Mutating a minibinder against cytochrome c

The target is cytochrome c, a small heme protein that carries electrons. The binder is a 70-residue minibinder with two main helices joined by a loop. None of these binders has been made or tested; every structure and every effect on binding is a prediction.

Target sequence: MKLTQKKSIPIMLTFLMTLLALQVTRAQTQWEAPASADNLNNPLKNDATAAESGKRTFRMLCVICHGAKGKGDGMGGAGLTPKPTDLTSTEVQSQTDGALFWKLTNGKPPMASYETALPENKRWELINYIRTLNK
Starting binder sequence: SAEELIERVKIEVQLAQRELLQEGEDHYEENGGEYEEDDEPSEKERKIIDKIFGLNMGFWKFAQEVRENQ

Predicted starting complex, target first:
Amino acid sequence: MKLTQKKSIPIMLTFLMTLLALQVTRAQTQWEAPASADNLNNPLKNDATAAESGKRTFRMLCVICHGAKGKGDGMGGAGLTPKPTDLTSTEVQSQTDGALFWKLTNGKPPMASYETALPENKRWELINYIRTLNK
Amino acid sequence: SAEELIERVKIEVQLAQRELLQEGEDHYEENGGEYEEDDEPSEKERKIIDKIFGLNMGFWKFAQEVRENQ
Repeated sequence: MKLTQKKSIPIMLTFLMTLLALQVTRAQTQWEAPASADNLNNPLKNDATAAESGKRTFRMLCVICHGAKGKGDGMGGAGLTPKPTDLTSTEVQSQTDGALFWKLTNGKPPMASYETALPENKRWELINYIRTLNK
Repeated sequence: SAEELIERVKIEVQLAQRELLQEGEDHYEENGGEYEEDDEPSEKERKIIDKIFGLNMGFWKFAQEVRENQ
């Protein structure tokens, strides 16, 4: 009788621990807009003044949590779970304007929905400003 | 009821967000339509920001406690 069970047990436990770690990691990063949001077209994409208007809105509503440079380091974000997203990151900047608009519209606690407080044009202006944070 | 409290807090956050946007536009006009990148909020703006933060964080903490106690 060979002792293959001892080898299988450590490998299985390592595999299960890895799977559990992956599940926890997925849960912490799983704020994804539906694929249909990618079909939303930013009507202000070519408006050269939209980002400046978005900067004003961003300073009032977003900076406390996302920080003045959008890095997710605002004082109001301390202790939040999940932490405020780094808006300068490739993870954010690679999303479509429609996906970002969907996220502003719907929110996900602790981030509030802006559907009621911000008219659609104000939400698009924010997206234009957020694009400037890629620098 | 808990549902009524939740809805009332959402309304109060909405009203405070609109008030802050109006105050931010007033601040922009007083500065002649110019912002510096690191401009600080006015005292009026700061008070509204603190109100929004307190309402939103209080609501989030309350909602977590309700779930944990049920």

The starting design has no dependable modelled placement on the target, so none of its contacts can be read. Each design below mutates the incumbent, the best design so far, and replaces it only if predicted to bind better.

The first design carries L20I in helix 1 and P41F in the loop. What the old Leu20 and Pro41 touched is unknown. The pair is predicted to boost binding greatly, and both mutations are carried forward. A readable pose now appears: the binder's Phe41 packs against the target's Arg59 and Val63, while Ile20 makes no steady contact. Phenylalanine's broad nonpolar ring probably suits this patch, though the mutations were not separated.

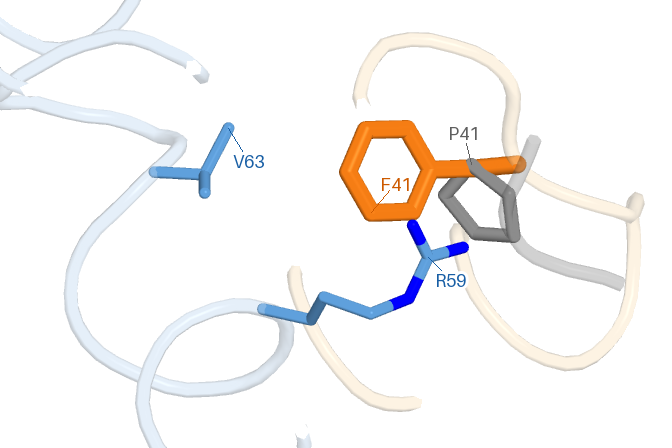
P41F in close-up, with the old side chain gray, the new one orange and the target's Arg59 and Val63 blue. Only one of the repeated predictions is pictured each time, with dashes for its possible hydrogen bonds; the description keeps to bonds found in a majority of the models.

The next design combines Q14H in helix 1 with Y35Q in the loop. In the incumbent, the Gln14 side chain hydrogen-bonds to Ser113 and to the backbone of Ser113, Glu115, Thr116 and Ala117, and packs on Tyr114, Thr116 and Ala117. Tyr35 lies against Arg56 and Arg59. This design is predicted to bind far more weakly, so the incumbent stays. His14 keeps only the hydrogen bond to the Ser113 backbone, Gln35 touches only Arg59, and the binder's Arg18 loses Pro119. The lost hydrogen bonds likely contribute, but the pair cannot be untangled.

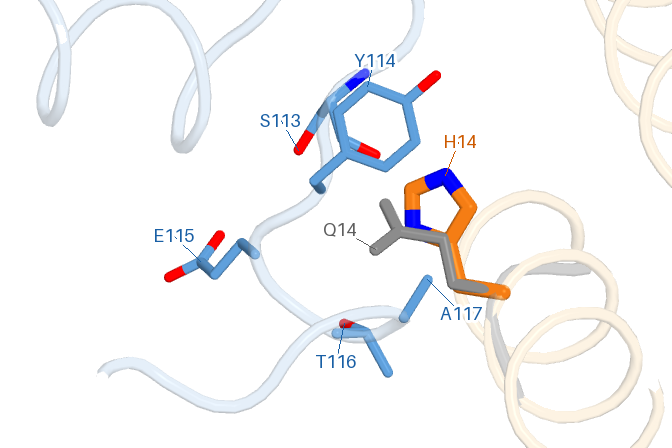
Q14H beside the target's Ser113, Tyr114, Glu115, Thr116 and Ala117.

Y28R and N56Q come together next. Tyr28, in helix 1, packs on Arg56; Asn56, in helix 2, hydrogen-bonds through its side chain to the Pro110 backbone and packs on Ala112. The modelled interface deteriorates severely, and the incumbent is kept. Arg28 still lies against Arg56, but now with like charges close together, a probable penalty. Gln56 keeps its hydrogen bond but loses Ala112. Elsewhere, Gln14 gives up most of its backbone hydrogen bonds, while Gln17 gains contacts with Leu61 and Tyr114.

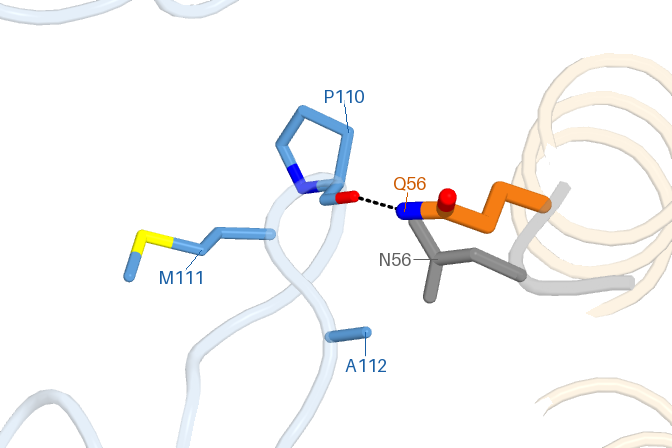
N56Q beside the target's Pro110, Met111 and Ala112.

Two aromatic residues of helix 2 change in the following design, through F53H and W60Q. Phe53 packs on Ile64, Cys65 and Gly76; Trp60 packs on Pro109 and Pro110 and hydrogen-bonds to the Pro110 backbone. Together the mutations are computed to be highly unfavorable, so neither is kept. The pose shifts. His53 holds only Gly76, partly by a hydrogen bond to its backbone, and Gln60 moves to Gly79, Leu80 and Thr81. Polar side chains are probably poorer partners for the nonpolar surface that the aromatic rings covered.

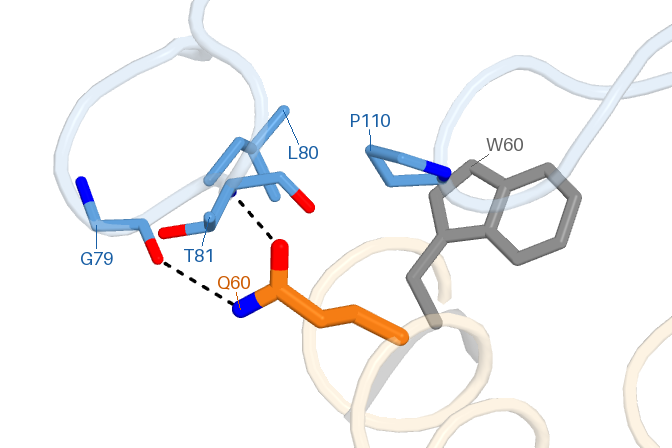
W60Q, with the old binder laid onto the new pose, beside the target's Gly79, Leu80, Thr81 and Pro110.

Another design carries Q14E, Q17R and E37R. Gln14 has the hydrogen-bond network already described, Gln17 only grazes Ala117, and Glu37, in the loop, hydrogen-bonds to Arg59 through its own backbone. The trio is predicted to be very harmful, and the incumbent stands. No dependable pose remains, so there are no new contacts to compare. One plausible factor is like charge: Glu14 would sit near the target's Glu115, and Arg37 near Arg59.

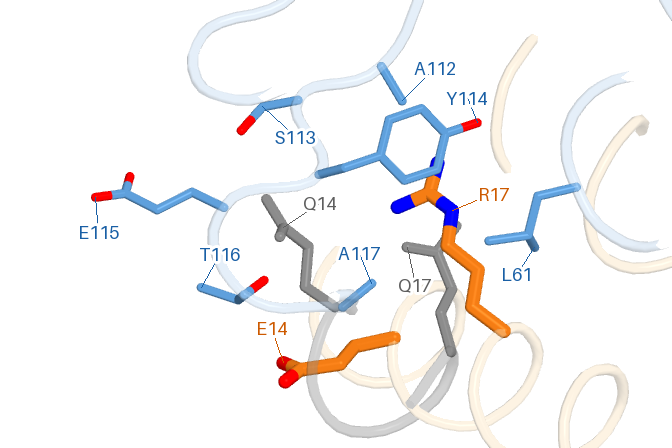
Q14E and Q17R beside the target's Leu61, Ala112, Ser113, Tyr114, Glu115, Thr116 and Ala117.

K10T and F41E are tried as a pair. Lys10, in helix 1, makes slight contact with Ser113 and Glu115, while Phe41 packs on Arg59 and Val63. This design is predicted to bind much more weakly, and the incumbent remains. Again the placement becomes unreliable. Glu41 has a charge opposite to that of Arg59, but it gives up the nonpolar ring that met Val63, which may cost more than the charge returns.

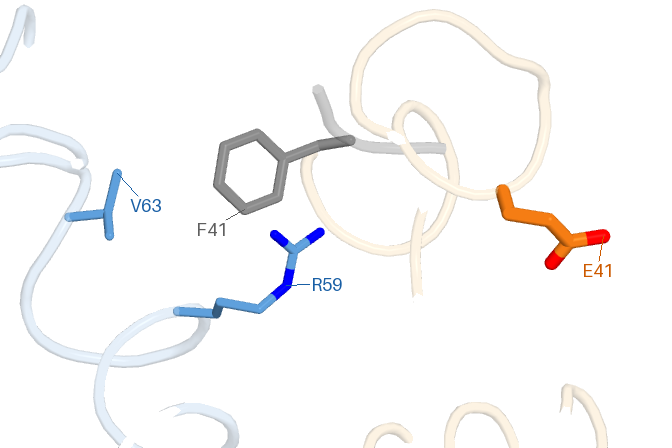
F41E, laid onto the earlier design's pose, beside the target's Arg59 and Val63.

I49V is a lone mutation in helix 2, where Ile49 packs on Met60 and Ile64. It is predicted to be harmless, with binding about the same, so the incumbent is unchanged. Val49 keeps both contacts, presumably because it is still nonpolar and only slightly smaller.

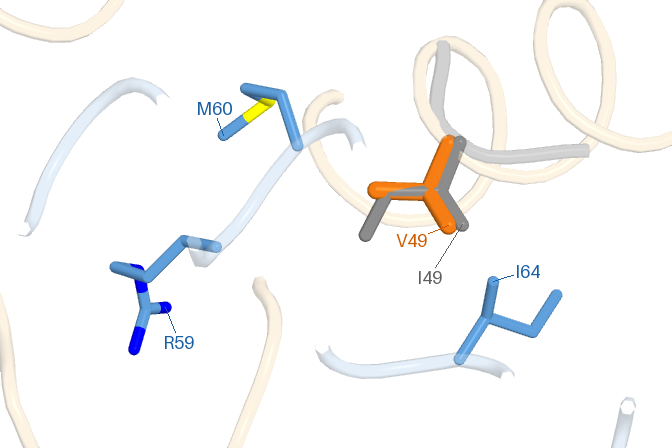
I49V beside the target's Arg59, Met60 and Ile64.

Three helix 2 mutations follow: I48V, F53L and N56Q. Ile48 brushes Met60, Phe53 covers Ile64, Cys65 and Gly76, and Asn56 reaches the Pro110 backbone and Ala112. The set is predicted to diminish binding sharply, and none is carried forward. Val48 has no steady contact, Leu53 loses Cys65, and Gln56 loses Ala112. The pose also shifts, costing Gln14 much of its backbone hydrogen bonding. Leucine's smaller, ringless side chain may fill the Phe53 site less well, but the three effects cannot be divided.

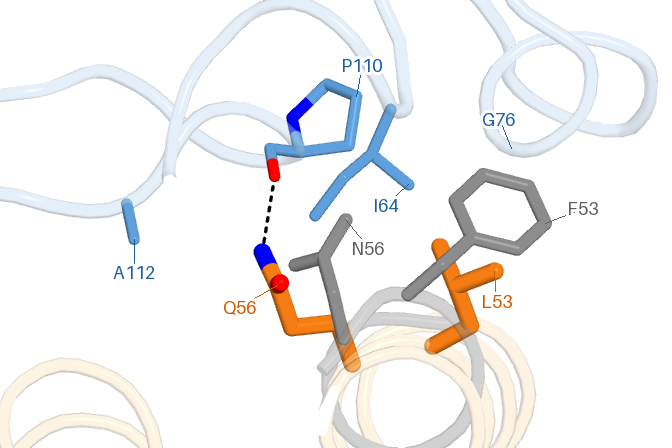
F53L and N56Q, with the old binder laid onto the new pose, beside the target's Ile64, Gly76, Pro110 and Ala112.

Y35L stands alone, so its effect can be isolated. Tyr35 packs on Arg56 and Arg59. The mutation is computed to be favorable, by a plain margin, and Leu35 joins the incumbent. It keeps both arginines and adds Lys55. Leu21 also gains Leu118, and Asn56 a hydrogen bond to Tyr114, while Arg18 loses Pro119 and Glu45 loses Met60. Leucine probably works here because long basic side chains have nonpolar stems that a greasy residue can cover.

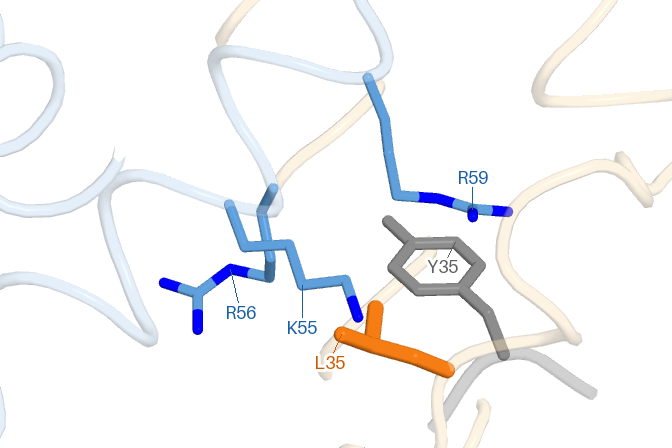
Y35L beside the target's Lys55, Arg56 and Arg59.

The next pair is Y28F and D38E. Tyr28 packs on Arg56, and Asp38, in the loop, forms salt bridges with Lys55 and Lys69. The modelled interface deteriorates plainly, so the incumbent keeps both original residues. Phe28 still packs on Arg56, but Glu38 holds only Lys55. Losing the second salt bridge is a likely cause, though Leu21 also loses Leu118 and the mutations were not tried apart.

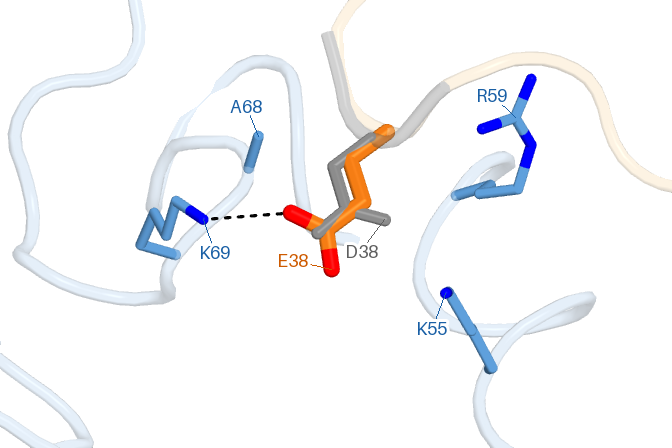
D38E beside the target's Lys55, Arg59, Ala68 and Lys69.

D50L changes a helix 2 residue with no steady target contact. Its predicted effect is neutral, and the incumbent stays. Leu50 only skims Ile64, while Trp60 gains Met111 and Ala112. Those extra contacts bring no predicted benefit, and the model offers no clear reason why.

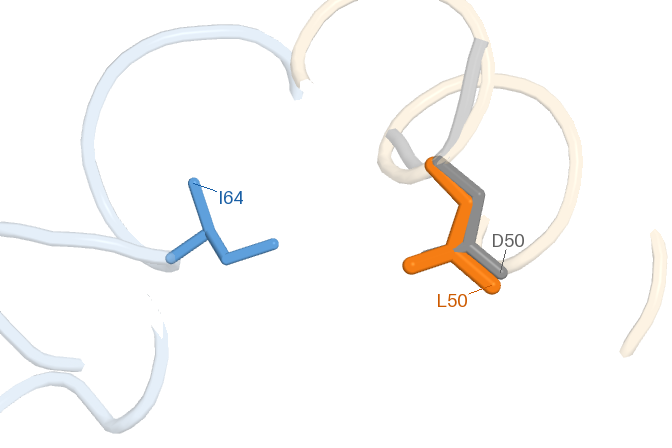
D50L beside the target's Ile64.

L21Y, also made alone, alters a helix 1 residue that packs on Met60, Leu61 and Leu118. It is predicted to be severely harmful, and Leu21 is retained. Tyr21 gains a hydrogen bond to Thr57 and touches Lys122, but loses Leu61, and nearby Gln14 loses several contacts with Ser113, Tyr114 and Glu115. The larger, more polar side chain probably fits this nonpolar spot poorly.

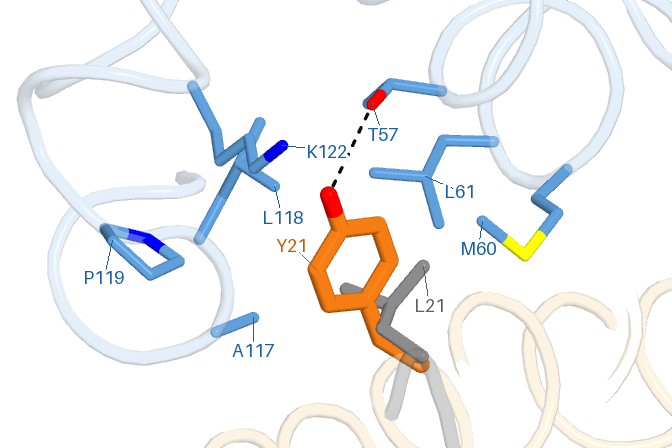
L21Y beside the target's Thr57, Met60, Leu61, Ala117, Leu118, Pro119 and Lys122.

E25R reverses a charge in helix 1, where Glu25 forms salt bridges with Arg56 and Lys122. Binding is predicted to stay about the same, and the incumbent is not replaced. Arg25 packs on Lys122 despite the like charge. The contacts alone would suggest a loss, so they do not explain this result.

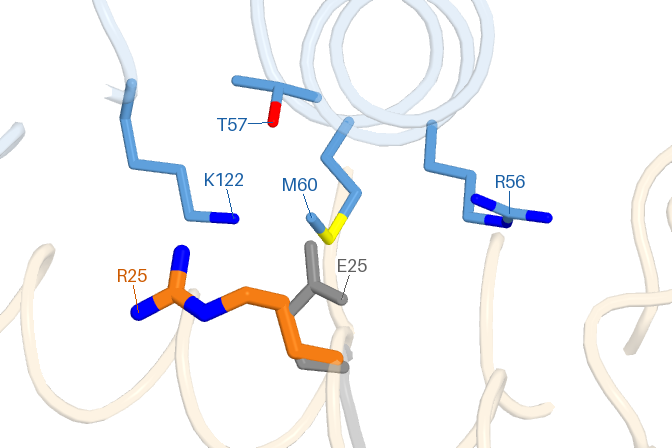
E25R beside the target's Arg56, Thr57, Met60 and Lys122.

Now E36P, E37D and W60L arrive together. Glu36 barely meets Arg59, Glu37 hydrogen-bonds to Arg59 through its backbone, and Trp60 packs on Pro109 and Pro110. The trio is predicted to bind more tightly, by a plain margin, and all three mutations enter the incumbent. Pro36 packs on Arg59, Asp37 keeps the backbone hydrogen bond, and Leu60 keeps both prolines. Pro36's added nonpolar contact may help, but no single mutation can claim the gain.

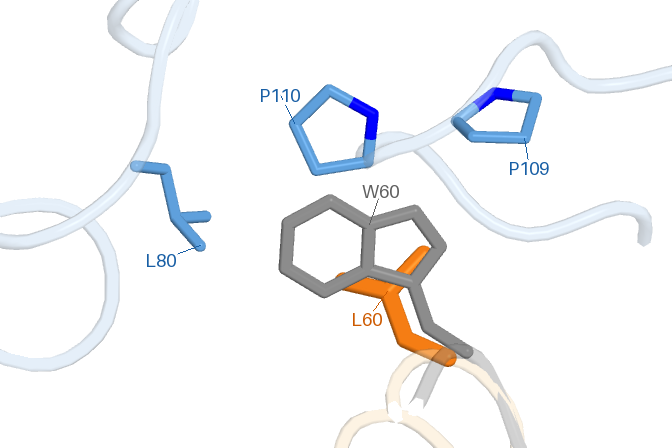
W60L beside the target's Leu80, Pro109 and Pro110.

D39H and F53V form another pair. Asp39, in the loop, has no steady target contact; Phe53 packs on Ile64, Cys65 and Gly76. Together they are predicted to diminish binding greatly, and the incumbent holds. The dependable pose is lost. Valine is much smaller than phenylalanine and probably leaves part of this nonpolar site uncovered, though D39H may also contribute.

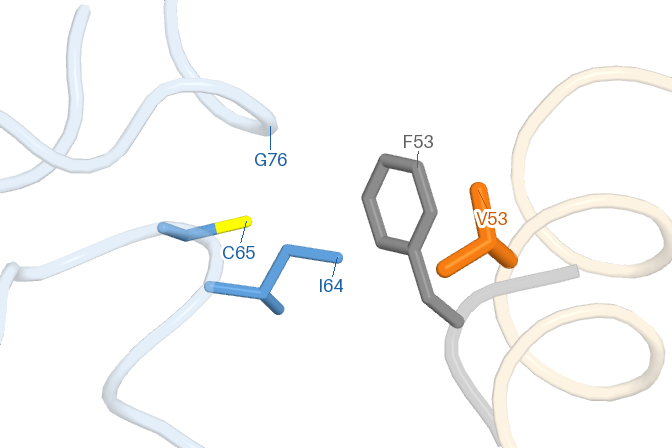
F53V, laid onto the earlier design's pose, beside the target's Ile64, Cys65 and Gly76.

The last design joins Q14V to D37E. Gln14 still has its full hydrogen-bond network, and Asp37 its backbone hydrogen bond to Arg59. The pair is computed to be strongly unfavorable, so neither is adopted. Glu37 keeps its bond, but Val14 only packs on Thr116 and Ala117; its side chain cannot hydrogen-bond, a likely reason for the loss. Leu15, Leu21 and Leu60 each lose a contact as well.

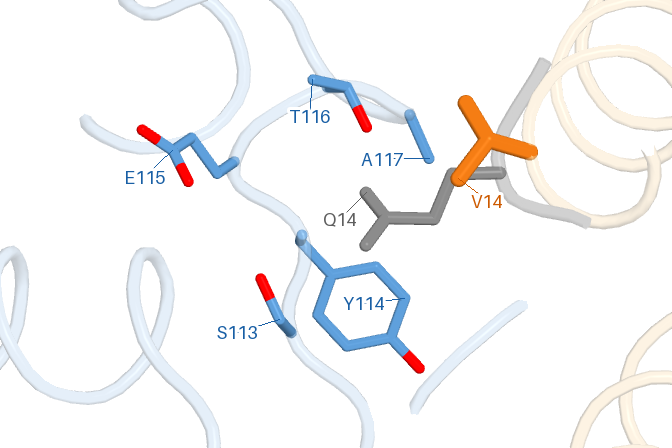
Q14V beside the target's Ser113, Tyr114, Glu115, Thr116 and Ala117.

The overall best is therefore the design that gained E36P, E37D and W60L, on top of L20I, P41F and Y35L. It is predicted to bind far better than the start, with a confident modelled interface.

Final binder sequence: SAEELIERVKIEVQLAQREILQEGEDHYEENGGELPDDDEFSEKERKIIDKIFGLNMGFLKFAQEVRENQ

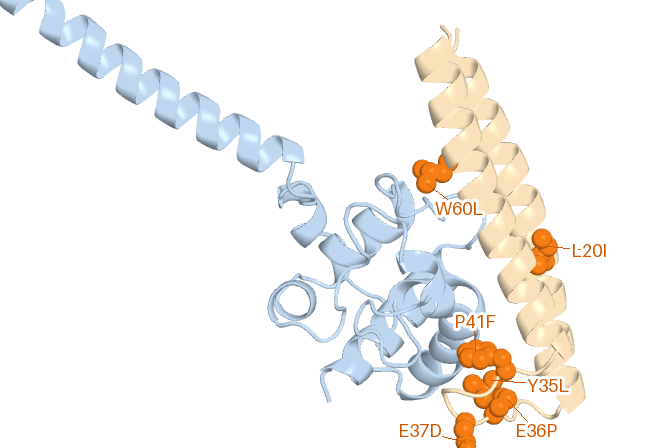
The whole final complex, with the target pale blue, the binder pale orange and the side chains that differ from the start shown as orange spheres.

What does this target want from a binder? At position 14, the predictions favor glutamine, whose side chain can hydrogen-bond along target residues 113 to 117. Histidine, glutamate and valine all came with large predicted losses, though always beside other mutations. Position 21 favors leucine against Met60, Leu61 and Leu118; tyrosine, tested alone, fares far worse.

In the loop, position 35 favors leucine over tyrosine, lying along Lys55, Arg56 and Arg59. Position 41 appears to want a large nonpolar ring against Arg59 and Val63, and position 38 an aspartate that reaches both Lys55 and Lys69, although the evidence for each comes from combined mutations. In helix 2, position 53 seems to need phenylalanine over Ile64, Cys65 and Gly76, since histidine, leucine and valine all appear in much weaker designs, again never alone. Asparagine at 56 looks preferable to glutamine, with the same caution. Position 60 accepts leucine against Pro109 and Pro110, while glutamine there accompanied a large loss.

Some positions are forgiving: I49V, D50L and E25R each change little on their own. The predictions advise against placing polar groups where the target is nonpolar, and against adding positive charge beside Arg56 or Arg59. E25R, harmless near Lys122, shows that charge alone does not settle every case.